User: The target is a NIPSNAP domain-containing protein from Bacteroidota.

Target sequence: MYLFVELWKPKQAWLDLSTAERAAYFEPLGPVIGGLVEQGLEIIGWSINDAVTDMRGDYTYIGAYRMPNLEFAETFEKMVRSVGWYDYFEQINARGPLMAPPDVLGHSIGL

Starting antibody Fv, with heavy (HC) and light (LC) chains each numbered sequentially: VH: QVQLQQSGADLVRPGASVKLSCTASGFTFTDRYIHWVKQRPEQGLEWIGRIYLKSGVTKYAPKFQDKATLTADTSSNTAYLQLSSLTSEDTAVYYCGRGRLPTSWGQGTTLTVSS VL: DIVMTQSQKLMSTSVGDRVSITCKASQIVNKFVAWYQQKPGQSPKPLIYLAEFRYTGVPDRFTGSGSGTDFTLTINNVQSDDLADYFCLQWYRTPWTFGAGTKLELK

Co-folded model of the target and the binder:
Amino acid sequence: MYLFVELWKPKQAWLDLSTAERAAYFEPLGPVIGGLVEQGLEIIGWSINDAVTDMRGDYTYIGAYRMPNLEFAETFEKMVRSVGWYDYFEQINARGPLMAPPDVLGHSIGL
Amino acid sequence: QVQLQQSGADLVRPGASVKLSCTASGFTFTDRYIHWVKQRPEQGLEWIGRIYLKSGVTKYAPKFQDKATLTADTSSNTAYLQLSSLTSEDTAVYYCGRGRLPTSWGQGTTLTVSS
Amino acid sequence: DIVMTQSQKLMSTSVGDRVSITCKASQIVNKFVAWYQQKPGQSPKPLIYLAEFRYTGVPDRFTGSGSGTDFTLTINNVQSDDLADYFCLQWYRTPWTFGAGTKLELK
Repeated sequence: MYLFVELWKPKQAWLDLSTAERAAYFEPLGPVIGGLVEQGLEIIGWSINDAVTDMRGDYTYIGAYRMPNLEFAETFEKMVRSVGWYDYFEQINARGPLMAPPDVLGHSIGL
Repeated sequence: QVQLQQSGADLVRPGASVKLSCTASGFTFTDRYIHWVKQRPEQGLEWIGRIYLKSGVTKYAPKFQDKATLTADTSSNTAYLQLSSLTSEDTAVYYCGRGRLPTSWGQGTTLTVSS
Repeated sequence: DIVMTQSQKLMSTSVGDRVSITCKASQIVNKFVAWYQQKPGQSPKPLIYLAEFRYTGVPDRFTGSGSGTDFTLTINNVQSDDLADYFCLQWYRTPWTFGAGTKLELK
């Protein structure tokens, strides 16, 4: 089981689109997301990043997922690129095996 | 695994209406769209439309907007395709497919419109 | 409506061959194309979505490619079990539209 987090914000190319063009870009993405969910993607949640928070990352949107394995995560990354996402959005990703909090802290202790 | 069970073959007269059913089995309804597709031997596959089972919201291909009515009964996990004012052009096999993109398909229902 | 054209209605092949089935859209559909297999008397089965991604359980001898208007389903090392009709579908814009199909048969 993998944890996957993506943070993104609009590029100028997105801001230059009309509202109708933006909606049209998202419309065919529904089946892509739906297919991933059918194949094991769990959407933990999406959010709009609060304007004020301590140590704020400079991104507008948050997506968090659980995924079955590394191969799935790599396929997800390919699909995001395949739909032209990065023409419109700046994004960072973070992912790794889902671990219990004590195991993560133990790793940090043993550095 | 989701399975889709469609209603049995039907023989109807021109001018009548018919209501075809598609029942999903498998406990979780994580994918809430049902699509309907018409197949005739030389005409291939034609997308009729889709319904979101939970809300009943529909989208139709323009060709079928005055022919087809999609409904759903969420308590029984059943989607319905009603076809009105039947003609010989409505003779076909009708499939339901589940998913945002149809991935699980029912076995098909043969509709024959004949006097 | 976006028309999906499969120019070959029938293709003859031999077991072990490589076969390419084409589909052309009348308008740009980017990568929003799926491929389905249908055997006689059966409902369609999904093979490929988003032009290139295989559904779970689909053998890796099935590959999809293309973007824009021109799409290809390639079957490497054809098996007798692969003899079927093959349809493309676009879902870029409603109404969703299928190609007319390509029947694959043995020589």

Expert: All structures and binding outcomes here come from computation, and none is measured.

User: The first variant changes HC arginine 100 to methionine and LC tyrosine 49 to valine. The arginine lies against target Gly30, Pro31 and Gly34; the tyrosine touches target Met79 and hydrogen-bonds to Gln39. What is your verdict?

Expert: Unfavourable; predicted binding drops sharply, with no reliable bound structure. Valine cannot make that hydrogen bond, though either change could be responsible. The starting sequence remains the working design.

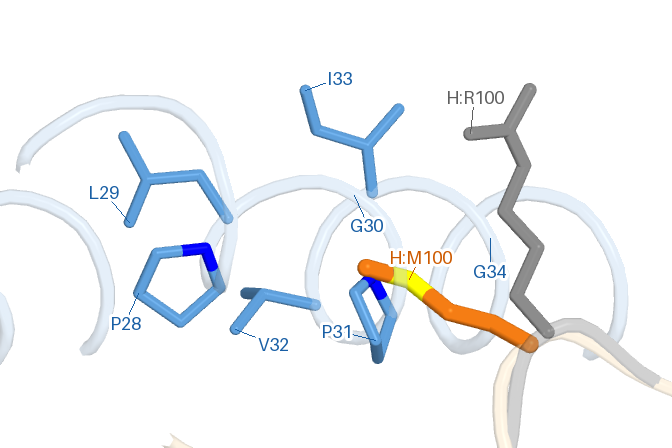
HC arginine 100 to methionine, overlaid on the earlier pose near target Gly30, Pro31 and Gly34, with the old side chain gray, the new orange and the target blue. Only one of the repeated predictions is pictured each time, with dashes for its possible hydrogen bonds; only those that persist from model to model count as bonds in the text.

User: LC Phe53, in CDR-L2, rests on target Thr75, Lys78 and Met79. After changing phenylalanine 53 to arginine, how well does the antibody bind?

Expert: Much less well, the prediction says, and no dependable pose emerges. Arginine probably gives up useful nonpolar contact while bringing positive charge near target Lys78.

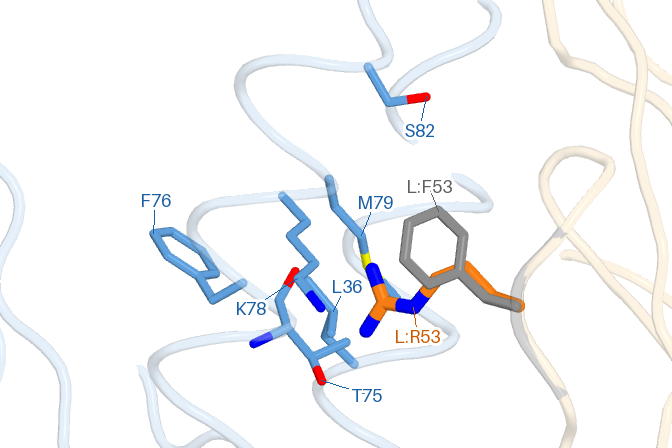
LC phenylalanine 53 to arginine, overlaid on the earlier pose beside target Thr75, Lys78 and Met79.

User: Would HC arginine 100 to glutamate, at the CDR-H3 position facing target Gly30, Pro31 and Gly34, be expected to raise or lower binding?

Expert: Raise it, most likely, and this becomes the working design. Glutamate touches the same residues, so the contacts don't explain the gain. A shorter side chain or the reversed charge may suit this spot.

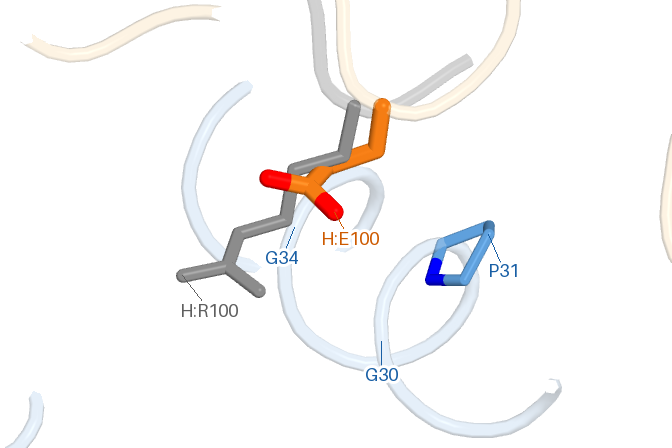
HC arginine 100 to glutamate, with target Gly30, Pro31 and Gly34.

User: Take HC glutamate 100 to glycine, leucine 101 to arginine and threonine 103 to proline. The glutamate covers target Gly30, Pro31 and Gly34, the leucine meets Pro31, and the threonine grazes Glu38. Harmful or helpful?

Expert: Very harmful, apparently; the model finds no convincing complex. Together, the changes may strip contact from around target Pro31 and reshape CDR-H3.

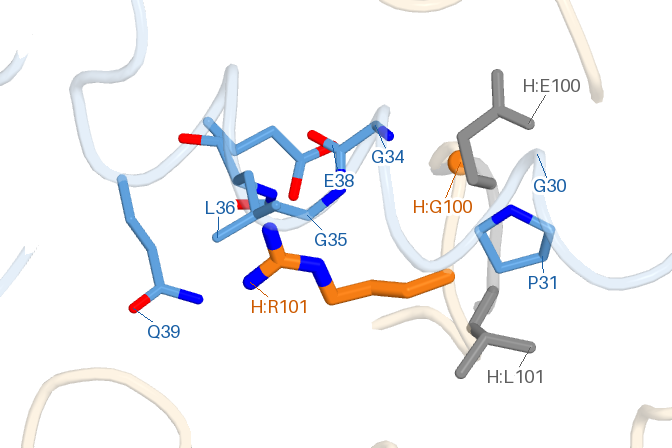
HC glutamate 100 to glycine and leucine 101 to arginine, overlaid on the earlier pose near target Gly30, Pro31 and Gly34.

User: HC Leu101 touches target Pro31, and LC Arg93 hydrogen-bonds to the backbone of target Ala24. Do HC leucine 101 to isoleucine and LC arginine 93 to lysine leave binding better or worse?

Expert: Far worse, as modelled, with no trustworthy pose. Both changes look conservative, but isoleucine branches nearer the backbone and lysine offers fewer hydrogen-bonding options. Either could matter.

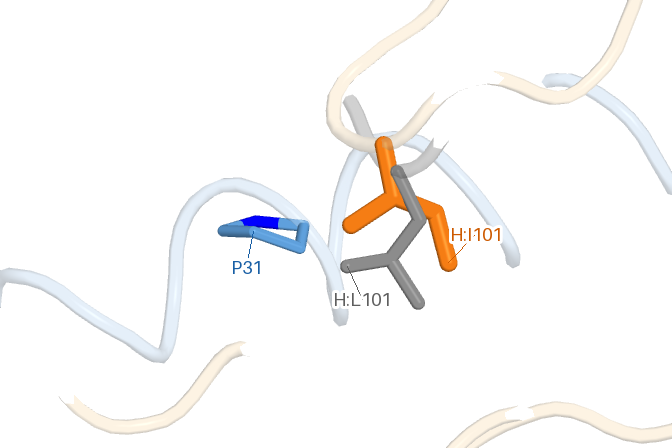
HC leucine 101 to isoleucine, beside target Pro31.

User: What verdict would you give LC tyrosine 49 to aspartate with leucine 50 to isoleucine? The tyrosine bonds to target Gln39 and touches Met79; the leucine sits among target Val32, Met79 and Val83.

Expert: Strongly unfavourable; predicted binding falls and the pose becomes uncertain. Aspartate puts a short, charged group beside a greasy patch, and isoleucine may fit that patch differently.

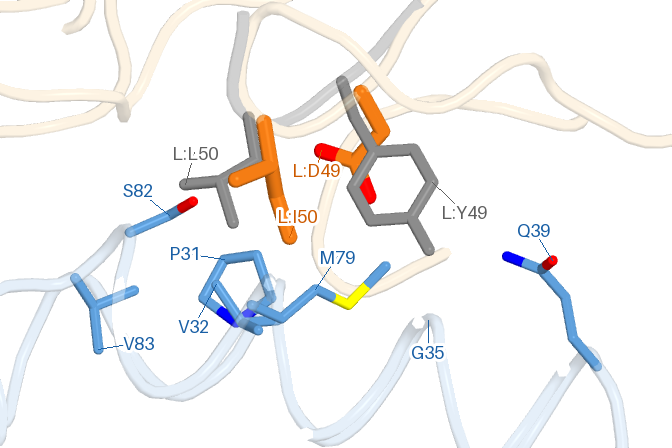
LC tyrosine 49 to aspartate and leucine 50 to isoleucine, overlaid on the earlier pose near target Val32, Gln39, Met79 and Val83.

User: In CDR-L1, Asn30 has no stable contact, while Phe32 lies on target Pro28, Leu29 and Val83. How does binding look after LC asparagine 30 to lysine and phenylalanine 32 to tyrosine?

Expert: Probably better than before, by the prediction, so both join the working design. Tyrosine keeps an aromatic ring on the same nonpolar residues, and lysine has no lasting contact. The contacts reveal neither why the pair helps nor which change does it.

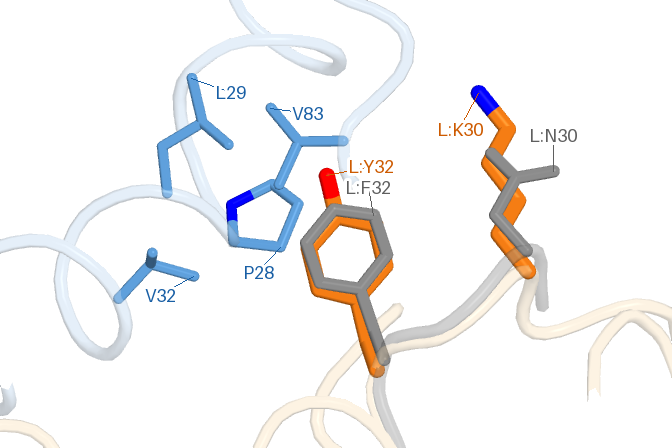
LC asparagine 30 to lysine and phenylalanine 32 to tyrosine, with target Pro28, Leu29, Val32 and Val83.

User: HC Gly99 just brushes target Glu38, as LC Tyr55 does target Gln39. Would HC glycine 99 to asparagine with LC tyrosine 55 to leucine raise or lower binding?

Expert: Neither; predicted binding is essentially unchanged, and the working design stays. The leucine settles against target Gln39. Target Glu38 gains a hydrogen bond from the asparagine and a salt bridge from HC Arg98, but loses its bond with HC Thr103, so gains and losses may cancel.

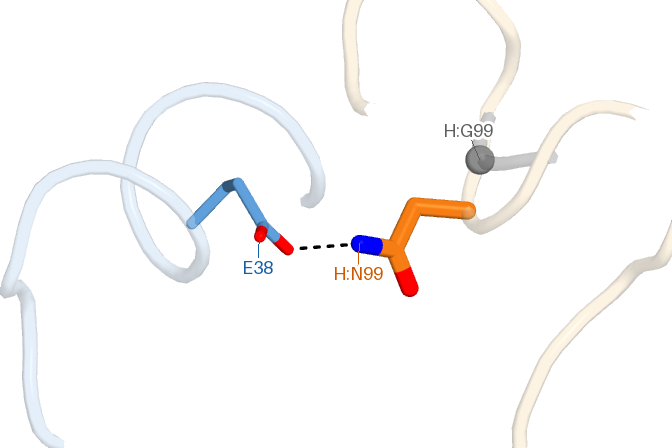
HC glycine 99 to asparagine, beside target Glu38.

User: Is LC tyrosine 32 to aspartate with tyrosine 49 to phenylalanine harmful or helpful? Tyr32 covers target Pro28, Leu29 and Val83; Tyr49 touches target Gly35 and Met79 and bonds to Gln39.

Expert: Severely harmful in the prediction, leaving no credible pose. Aspartate is a poor match for a nonpolar surface, and phenylalanine lacks the hydroxyl for bonding to target Gln39. Both may contribute.

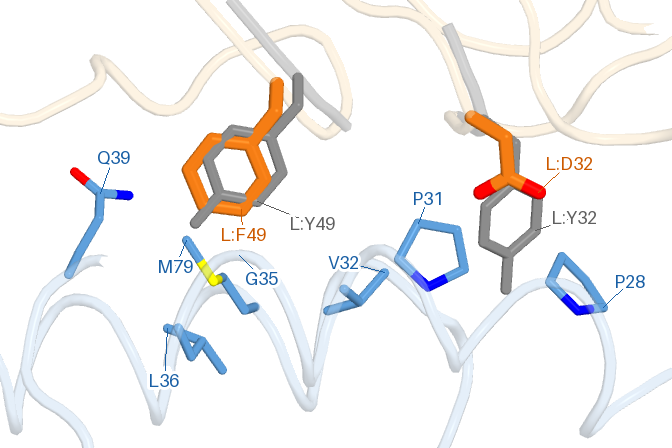
LC tyrosine 32 to aspartate and tyrosine 49 to phenylalanine, with target Pro28, Val32, Gln39 and Met79.

User: From those same contacts, does LC tyrosine 32 to arginine with tyrosine 49 to phenylalanine leave binding better or worse?

Expert: Much worse, as computed, again without a reliable complex. LC position 32 may dislike either charge, but both variants also remove the LC Tyr49 hydroxyl, which could explain both results.

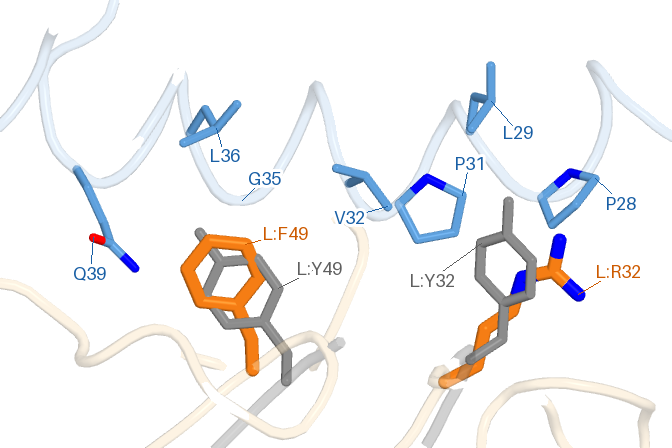
LC tyrosine 32 to arginine and tyrosine 49 to phenylalanine, with target Pro28, Leu29, Val32 and Gln39.

User: HC Thr103 hydrogen-bonds to target Glu38. What is the verdict on threonine 103 to serine?

Expert: Neutral; predicted binding is flat, and threonine stays for now. Serine makes the same bond, suggesting that the methyl group adds little.

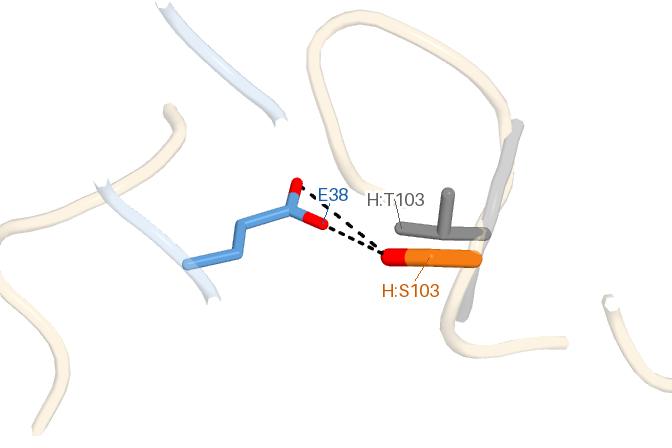
HC threonine 103 to serine, beside target Glu38.

User: HC Arg32 skims target Val37 and Glu38, LC Lys31 touches target Ser82, and LC Tyr32 covers target Pro28, Leu29 and Val83. How is binding after HC arginine 32 to leucine, LC lysine 31 to aspartate and LC tyrosine 32 to leucine?

Expert: Probably far weaker, with no well-defined pose predicted. Leucine may not replace the broad ring of LC Tyr32, although the accompanying loss of positive charge could also be the cause.

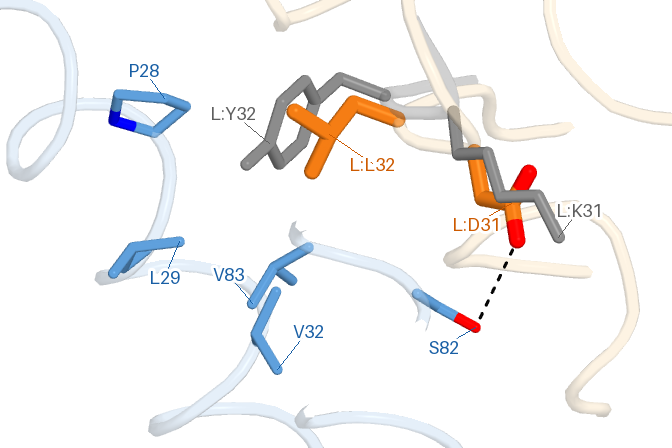
LC lysine 31 to aspartate and tyrosine 32 to leucine, with target Pro28, Leu29, Ser82 and Val83.

User: LC Tyr92 in CDR-L3 shares target Pro28 with LC Tyr32. Would LC tyrosine 32 to phenylalanine with tyrosine 92 to valine be expected to raise or lower binding?

Expert: Lower it, most likely. Phenylalanine keeps the tyrosine's contacts, but valine scarcely reaches target Pro28. Hydrogen bonds also vanish from LC Thr56 to target Gln39 and from LC Arg93 to target Ala24. The smaller valine may loosen the fit, though the other change partly undoes an earlier favourable pair.

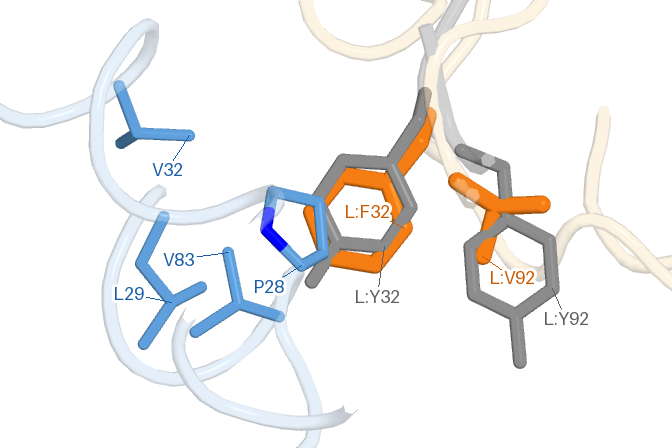
LC tyrosine 32 to phenylalanine and tyrosine 92 to valine, with target Pro28, Leu29 and Val83.

User: LC Trp91 lies on target Pro28 and Pro31 and hydrogen-bonds to the Pro28 backbone. Is tryptophan 91 to phenylalanine harmful or helpful?

Expert: Neither, apparently, in the model, so tryptophan stays. Phenylalanine loses the bond but contacts target Pro31 and Val32, and LC Tyr32 also reaches target Val32. The extra nonpolar contact may compensate.

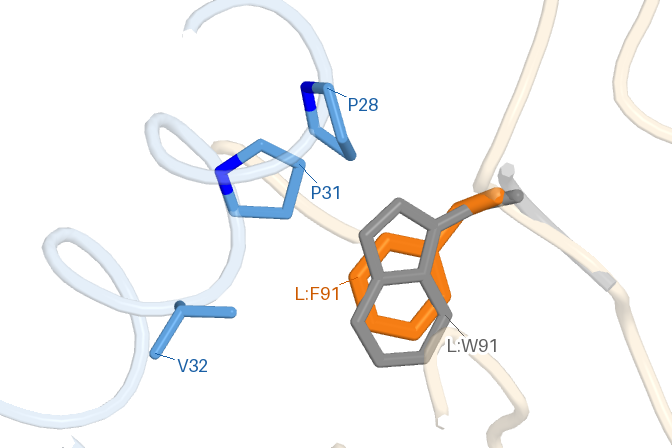
LC tryptophan 91 to phenylalanine, with target Pro28, Pro31 and Val32.

User: Consider LC leucine 50 to phenylalanine, tyrosine 92 to glutamate and tryptophan 96 to leucine. The leucine meets target Val32, Met79, Ser82 and Val83, the tyrosine Pro28, and the tryptophan Pro31. Better or worse?

Expert: Worse, by the prediction. Phenylalanine keeps the leucine's partners, but glutamate hardly touches target Pro28 and the new leucine has no consistent contact. Elsewhere, LC Arg54 gains a backbone bond to target Gln39, while contacts with target Gly34, Lys78 and Ser82 are lost. Removing rings from the prolines is a plausible cause.

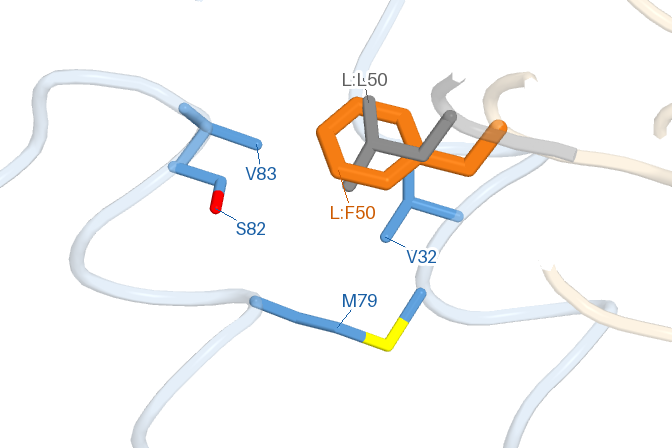
LC leucine 50 to phenylalanine, with target Val32, Met79, Ser82 and Val83.

User: What about HC glutamate 100 to leucine with LC phenylalanine 53 to methionine? The glutamate spans target Gly30, Pro31 and Gly34, and the phenylalanine target Thr75, Lys78 and Met79.

Expert: Unfavourable; predicted binding goes down steeply. Leucine misses target Gly34, and methionine retains only target Thr75. HC Thr103 and LC Thr56 lose their hydrogen bonds to target Glu38 and Gln39. New contacts, including a salt bridge from LC Glu52 to target Lys78, seem unable to make up the loss.

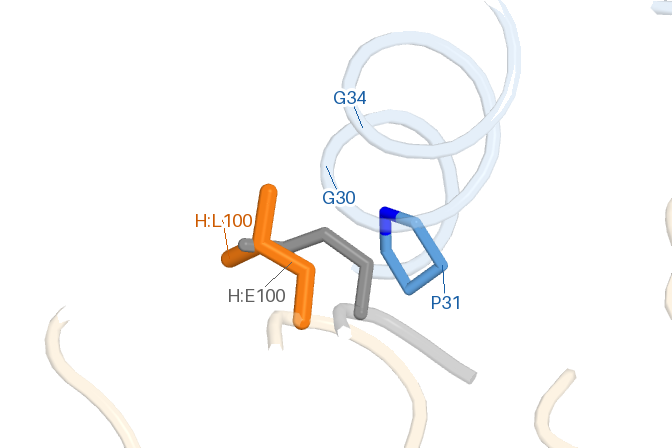
HC glutamate 100 to leucine, with target Gly30, Pro31 and Gly34.

User: LC Leu50 nestles among target Val32, Met79, Ser82 and Val83. After leucine 50 to aspartate alone, how well does the antibody bind?

Expert: Far less well, the model suggests, and it settles on no firm pose. Burying a charge against valine and methionine side chains is probably costly.

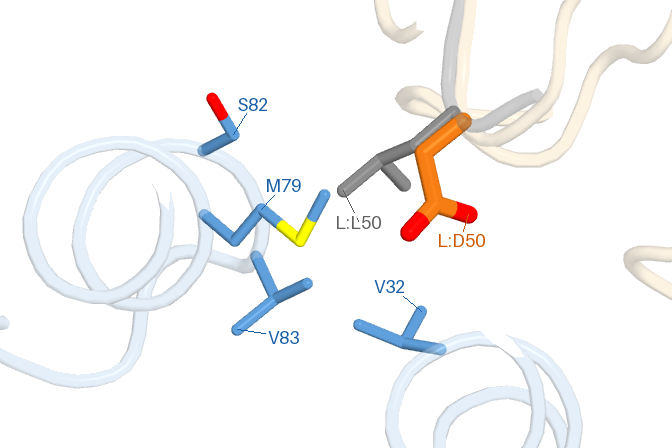
LC leucine 50 to aspartate, overlaid on the earlier pose near target Val32, Met79, Ser82 and Val83.

User: HC Arg32 grazes target Val37 and Glu38, HC Thr103 bonds to target Glu38, and LC Tyr55 brushes target Gln39. Would HC arginine 32 to lysine, HC threonine 103 to serine and LC tyrosine 55 to leucine raise or lower binding?

Expert: They are predicted to raise it, and all enter the working design. Serine keeps the bond, leucine only skims target Gln39, and lysine makes no stable contact, so the contacts leave the gain unexplained. The serine was neutral alone, and the leucine was part of a neutral pair. That points toward the lysine or the combination, but the lysine is untested alone.

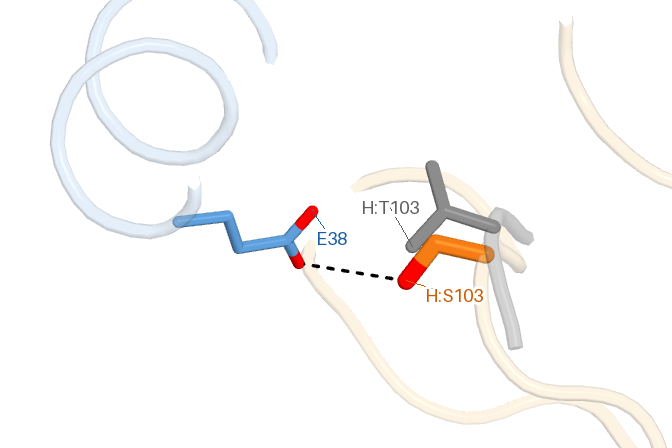
HC threonine 103 to serine, next to target Glu38.

User: Which design is best overall?

Expert: That last variant, predicted to bind far better than the start, with a confidently modelled interface. It carries HC Lys32, Glu100 and Ser103, and LC Lys30, Tyr32 and Leu55.

Final sequences: VH: QVQLQQSGADLVRPGASVKLSCTASGFTFTDKYIHWVKQRPEQGLEWIGRIYLKSGVTKYAPKFQDKATLTADTSSNTAYLQLSSLTSEDTAVYYCGRGELPSSWGQGTTLTVSS VL: DIVMTQSQKLMSTSVGDRVSITCKASQIVKKYVAWYQQKPGQSPKPLIYLAEFRLTGVPDRFTGSGSGTDFTLTINNVQSDDLADYFCLQWYRTPWTFGAGTKLELK

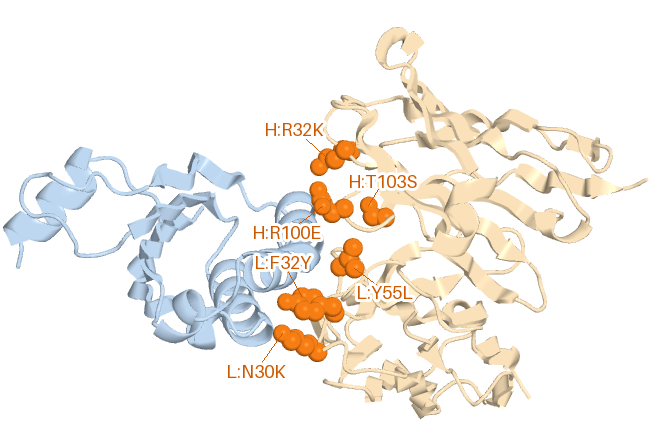
The whole final complex, with the target pale blue, the binder pale orange and side chains that differ from the start as orange spheres.

User: What does this target want from a binder?

Expert: The predictions favour nonpolar and aromatic cover for its helical face, supplied mostly by the light chain. LC Tyr32, Trp91, Tyr92 and Trp96, with HC Leu101, surround target Pro28 and Pro31, and phenylalanine is tolerated at LC 91. LC Leu50 fills the patch formed by target Val32, Met79 and Val83, while LC Phe53 covers target Thr75, Lys78 and Met79.

Around that core, they favour hydrogen-bonding groups: LC Tyr49 and Thr56 for target Gln39, serine or threonine at HC 103 for target Glu38, and LC Arg93 for the backbone of target Ala24. At HC 100, glutamate is preferred to arginine.

The clearest things to avoid are aspartate at LC 50 and arginine at LC 53, each strongly disfavoured alone. Replacing LC Tyr49 or HC Leu101, or removing the rings at LC 32, 92 or 96, also looks risky, though that evidence comes only from combined changes.